Fitting a nanobody to Armadillo repeat-containing protein 1

A proline at the start of a helix sits in the middle of this site on Armadillo repeat-containing protein 1, offering its nonpolar ring to a binder. The binding effects and structures described here come from prediction, not measurement.

The target sequence is: MNSSTSTMSEEPDALSVVNQLRDLAADPLNRRAIVQDQGCLPGLILFMDHPNPPVVHSALLALRYLAECRANREKMKGELGMMLSLQNVIQNLGEIYVKRLC

The starting binder, a 119-residue nanobody, is: QVQLVESGGGLVQAGGSLRLSCGASGTTFPFDWMGWYRQASGKQRELVASIWVGGGTYYADSVKGRFTISRDNAKNTVYLQMNSLKPEDTAVYYCKAYEFEDEDPTEYWGQGTQVTVSS

Here is the predicted structure of the unmutated complex.
Amino acid sequence: MNSSTSTMSEEPDALSVVNQLRDLAADPLNRRAIVQDQGCLPGLILFMDHPNPPVVHSALLALRYLAECRANREKMKGELGMMLSLQNVIQNLGEIYVKRLC
Amino acid sequence: QVQLVESGGGLVQAGGSLRLSCGASGTTFPFDWMGWYRQASGKQRELVASIWVGGGTYYADSVKGRFTISRDNAKNTVYLQMNSLKPEDTAVYYCKAYEFEDEDPTEYWGQGTQVTVSS
Repeated sequence: MNSSTSTMSEEPDALSVVNQLRDLAADPLNRRAIVQDQGCLPGLILFMDHPNPPVVHSALLALRYLAECRANREKMKGELGMMLSLQNVIQNLGEIYVKRLC
Repeated sequence: QVQLVESGGGLVQAGGSLRLSCGASGTTFPFDWMGWYRQASGKQRELVASIWVGGGTYYADSVKGRFTISRDNAKNTVYLQMNSLKPEDTAVYYCKAYEFEDEDPTEYWGQGTQVTVSS
């Protein structure tokens, strides 16, 4: 079974999606709505595990922007998988980099 | 400035092994991420394997169990051990490196090394 060709040609562009979320999160007026959306935080958490480094980078930037809204921080900390995925990023990139970005 | 240089490519019989190396110059810090891509004639470049500076790895399904990526952070060098090679592994193999700067990450590419697997 040859899954690589069909998977690559038919899947949505993860980089395009995460970059759009990052750009929306950069606007302070969108931050509450993005975090309250049922799909956005789970999607960003999934993108932190993506094999393509720009996807991971843009996901971390989006999370950084969303956390600048203090009202979001408790929901973000409590989101299923957030702390585990951040821990994996720390292992991969180092604690200093993750603290600086987030 | 930053240069990535691949080595270790060549011609090998099916079932054989090759070890690719990619050394970096022009930087004092290890890259945050290094990886190997390949491009067969007439096809798109695809990610084969990658490794984070902290050691986390990824492998494409087509190479799992046959290829092993590793890195030496002190030498800023990445390796790809390729075992049980098949004719479909024939491609130009490219080294890629990534620096996770604050808001503008930088990518670097090597020039590529040819791997040819004869049946």

Numbering is sequential along each chain, with no antibody scheme. The proline is the target's P53, and the binder surrounds it with W33 from CDR1 and Y98 and F100 from CDR3. In CDR2, W52 rests against the target's V56, N92 and L93, while Y58 meets its P51. Each variant is built on the running best, initially this starting design.

F31L: keep or toss, going by predicted binding? Result: keep; binding is expected to improve. Neither side chain at this CDR1 position holds a steady contact with the target. The pose shifts, bringing the binder's P105 against the target's P54 and taking its F100 off the target's V56. The effect may be indirect, through the shape of the loop. F31L joins the running best.

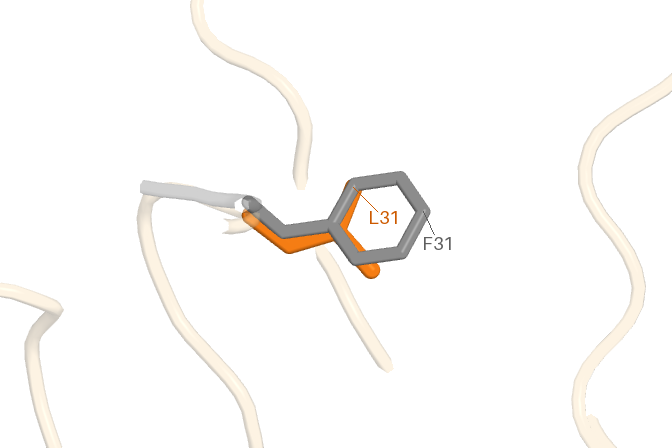
F31L has no target residue near enough to draw; in the close-ups, old side chains are gray, new ones orange and target residues blue. Dashes in these pictures mark polar contacts in a single prediction; only those that persist from model to model count as bonds in the text.

How does the F100Y variant bind compared with the running best? Result: it is predicted to bind far more weakly. The binder's F100 nestles among the target's P53, H57, L93 and Y97, but with tyrosine there the binder cannot be placed reliably. The only addition is a hydroxyl, which may be costly to bury in this largely nonpolar patch.

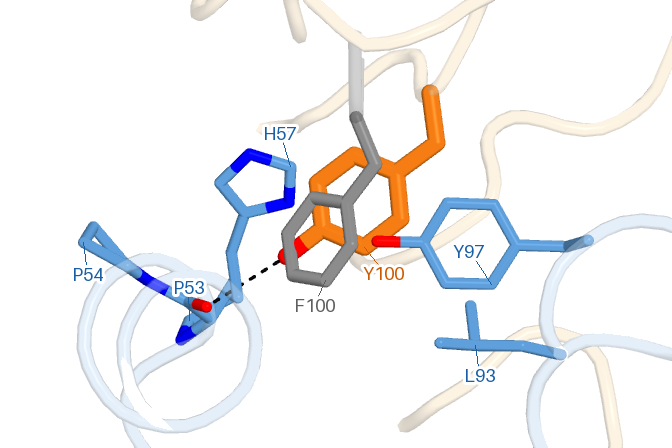
F100Y with target residues P53, P54, H57, L93 and Y97.

Is W52P/G56K/Y58D predicted to be the better binder? Result: no, it is predicted to be much worse, and its position on the target is uncertain. In the running best, CDR2 lays W52 across the target's P53, V56, N92 and L93, hydrogen-bonds to N92 through the G56 backbone, and sets Y58 against P51. The swaps remove two aromatic rings and a flexible glycine together, so the blame cannot be divided.

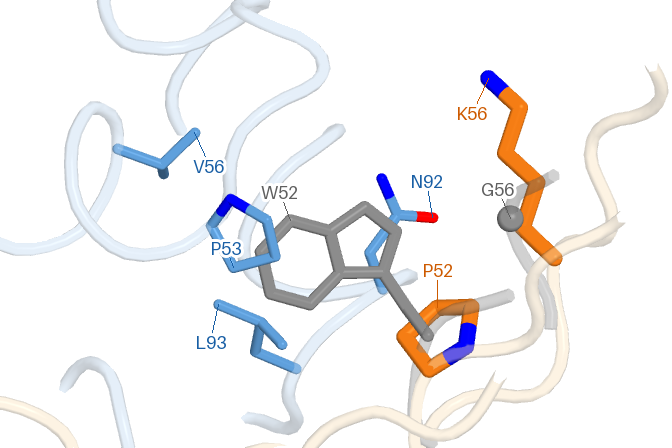
W52P and G56K with target residues P53, V56, N92 and L93.

Is W33L expected to bind worse than the running best? Result: yes, far worse in the model. The binder's W33 presses against the target's P53, whereas the leucine variant finds no dependable binding position. Prolines stack well on aromatic faces, and leucine, though hydrophobic, probably cannot replace that flat surface.

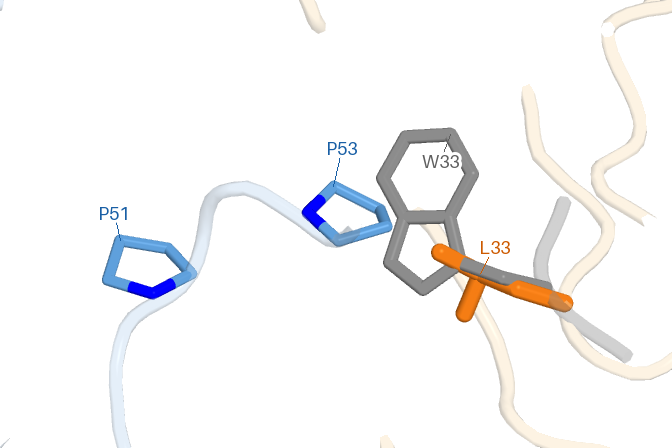
W33L with target residues P51 and P53.

If Y98N/F100W/P105Q were made, would binding suffer? Result: yes, predicted binding weakens. In CDR3, N98 keeps the target's P53 but loses P54, and Q105 retains the proline's contacts with P54 and H57. W100 holds the phenylalanine's partners and adds the target's V56, L60 and L101. As the pose shifts, the binder's D102 forms a salt bridge with the target's R64 and takes over from E101 in bonding to H57. The extra contacts do not add up to a gain, and no single swap can be blamed.

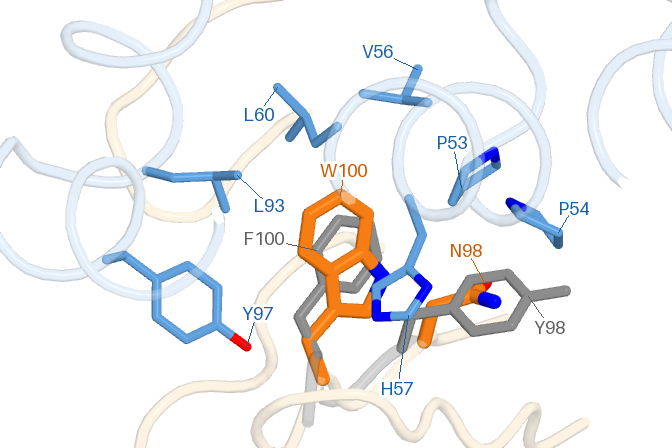
F100W and Y98N with target residues P53, P54, V56, H57, L60, L93 and Y97.

W33E/Y58F/F100L: keep or toss? Result: toss; computed binding falls sharply. The binder's E33 still meets the target's P53, but F58 only grazes P51 and L100 loses L93. The pose moves, giving the binder's D32 a salt bridge with the target's R100 while W52 and G54 let go of the target's N92. That loosening of CDR2 may contribute, as may putting a charge against the proline.

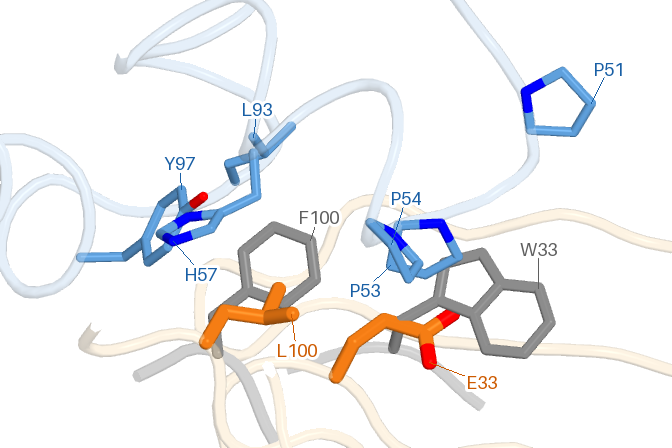
F100L and W33E with target residues P51, P53, P54, H57, L93 and Y97.

How does W52Q compare with the running best? Result: its predicted binding is much weaker. The binder's tryptophan spans the target's P53, V56, N92 and L93, and with glutamine no trustworthy arrangement emerges. A slim, polar side chain is probably a poor cover for this broad, mostly nonpolar surface.

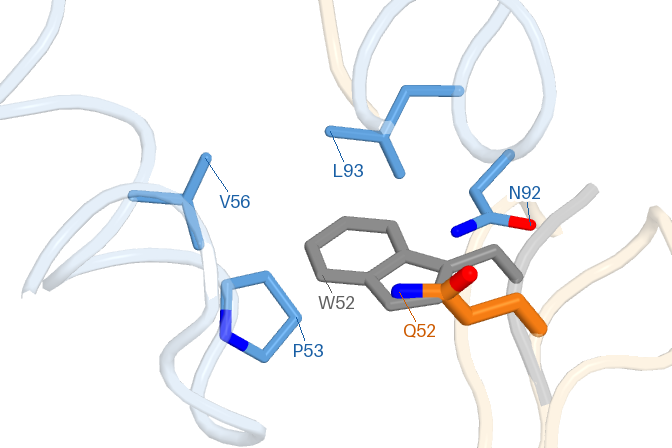
W52Q with target residues P53, V56, N92 and L93.

Is D32F/D102L/E103D the better binder here? Result: no, it is predicted to be far worse. The binder's D32 lies against the target's L93, while F32 meets Y97 instead. In CDR3, L102 only brushes the target, as the aspartate did, and D103 loses the glutamate's faint contacts with H57 and L61. The pose shifts, and the binder's P105 leaves the target's P54. The added hydrophobic groups seem to buy little, though their separate effects are unknown.

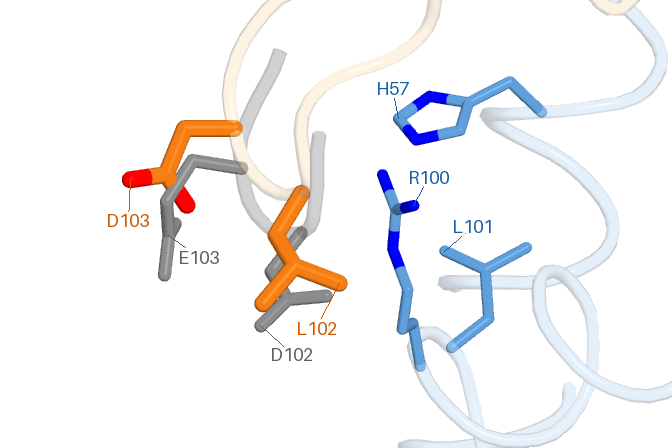
D102L and E103D with target residues H57, R100 and L101.

Is V53D worse at binding than the running best? Result: yes, by a wide predicted margin. Both side chains at this CDR2 position merely skim the target's N92 and L93. Around them, however, the binder's D32 and F100 lose L93, and G56 loses its hydrogen bond to N92. New CDR3 contacts with the target's H57, L61 and Y65 do not compensate. A charge beside L93 plausibly disturbs the packing there.

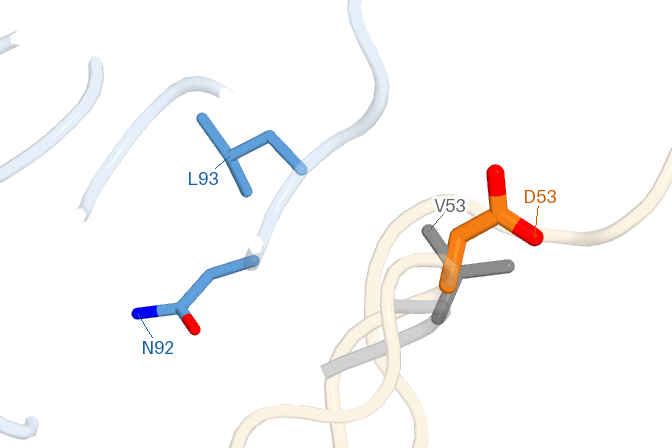
V53D with target residues N92 and L93.

Would binding suffer with W33R/F100H/D102E? Result: yes, the predicted loss is large, and the model cannot settle on a complex. The binder's W33 and F100, both partners of the target's P53, become more polar, which is a likely cause. The swap at 102 alters a residue with only faint contacts, and its own effect cannot be read here.

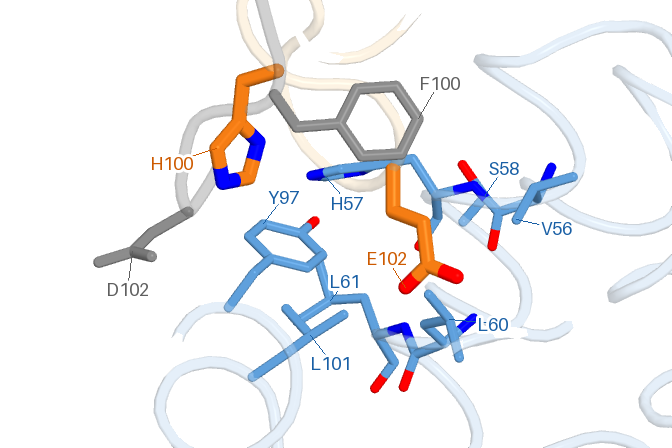
F100H and D102E, laid onto the earlier design's pose, with target residues V56, H57, S58, L60, L61, Y97 and L101.

F29S/D102E/D104G: keep or toss? Result: keep; modelled binding improves. The binder's D102 only skirted the target's H57, L61 and R100, but the longer E102 lies against R64 and forms a salt bridge with it. Position 29 has no steady contact before or after, and G104 stays marginal, still near the target's H57 but no longer near R22. The salt bridge is an appealing explanation, though it is not tested alone. All three swaps join F31L in the running best.

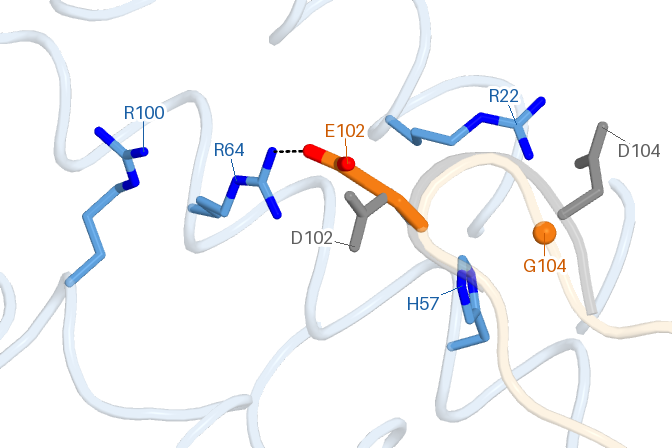
D102E and D104G with target residues R22, H57, R64 and R100.

How does W52F/Y98L/E102V bind relative to the running best? Result: far more weakly by prediction, with no reliable placement. The binder's ring at 52 shrinks, the tyrosine covering the target's P53 and P54 disappears, and valine cannot pair with the target's R64. Any of these could contribute.

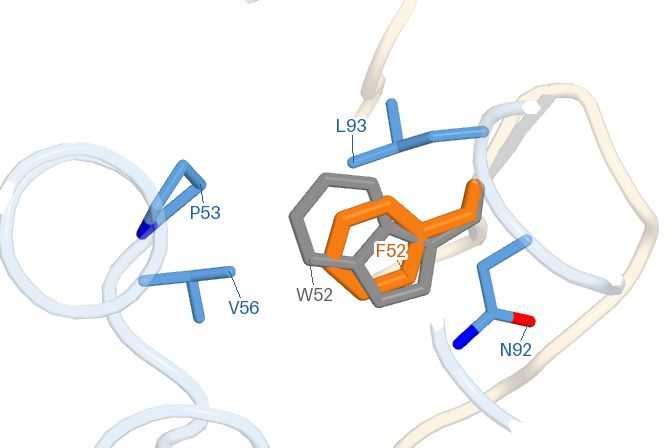
W52F, laid onto the earlier design's pose, with target residues P53, V56, N92 and L93.

Is Y98A predicted to be the better binder? Result: no, it is predicted to be much worse. Alanine keeps the target's P53 but loses P54. The binder's E107 picks up P54 and its F100 gains the target's V56, yet neither appears to replace a ring lying across both prolines.

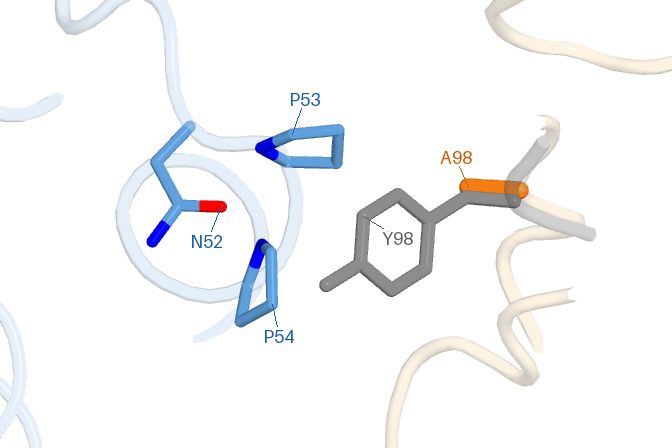
Y98A with target residues N52, P53 and P54.

Is Y98E expected to bind worse than the running best? Result: yes, far worse in the prediction. Glutamate reaches the target's P53 and P54, just as tyrosine does, so the contacts alone do not explain the drop. Taken with Y98A, this suggests that the prolines favor an aromatic face and that reach is not enough.

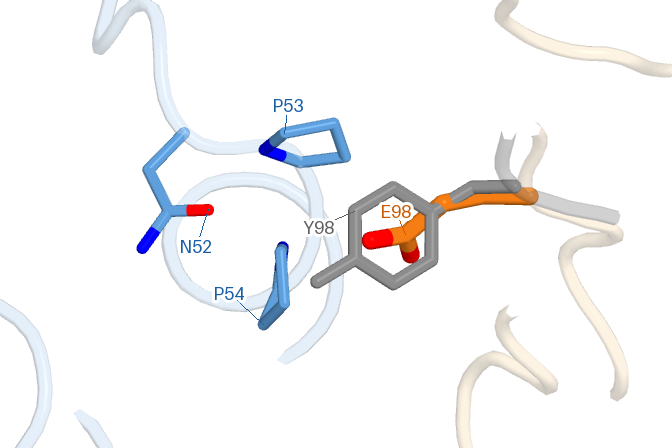
Y98E with target residues N52, P53 and P54.

If G56T were made, would binding suffer? Result: yes, computed binding drops steeply. The binder's G56 bonds to the target's N92 through its backbone. Threonine also hydrogen-bonds to N92, but the binder's Y58 loses the target's P51. A branched side chain may prevent a CDR2 shape that glycine allows.

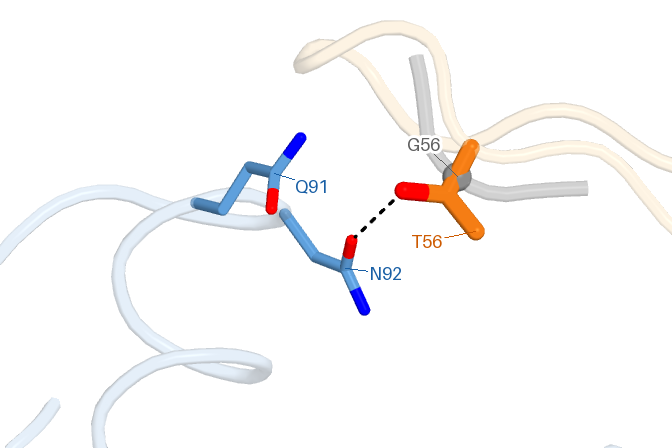
G56T with target residues Q91 and N92.

W52M: keep or toss? Result: toss; predicted binding is far weaker. With methionine replacing the binder's tryptophan over the target's P53, V56, N92 and L93, the binding position becomes uncertain. Since glutamine fails too, the likely requirement is a broad, rigid ring, beyond simple hydrophobicity.

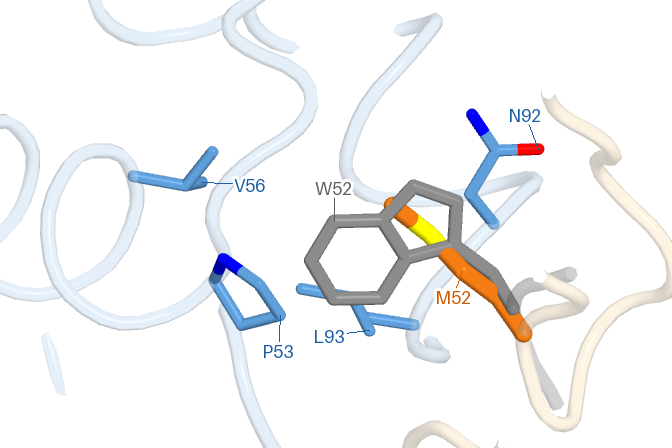
W52M with target residues P53, V56, N92 and L93.

The overall best is F29S/F31L/D102E/D104G. It is predicted to bind far better than the starting design, and its interface is modelled with confidence.

Its sequence is: QVQLVESGGGLVQAGGSLRLSCGASGTTSPLDWMGWYRQASGKQRELVASIWVGGGTYYADSVKGRFTISRDNAKNTVYLQMNSLKPEDTAVYYCKAYEFEEEGPTEYWGQGTQVTVSS

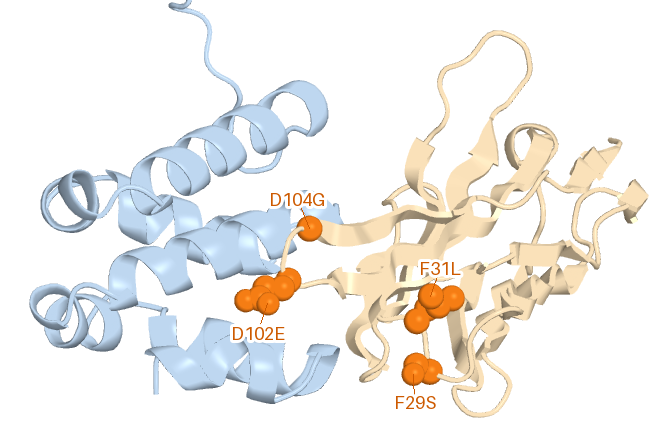
The final complex, with the target pale blue, the binder pale orange and side chains that differ from the start as orange spheres.

The predictions favor a binder that surrounds the target's P53 with aromatic rings: tryptophans at 33 and 52, tyrosine at 98 reaching on to P54, and phenylalanine at 100 against H57, L93 and Y97. They favor a CDR2 whose glycines at 54 and 56 bond to the target's N92 through the backbone, with uncharged valine at 53 and Y58 against the target's P51. At the edge, the best design sets P105 against the target's P54 and H57, bonds the E101 backbone to H57, and extends a glutamate from 102 to R64. They disfavor shrinking the central rings, adding polarity or charge among them, and branching at 56. The predicted gains come from around that core, with the core itself left intact.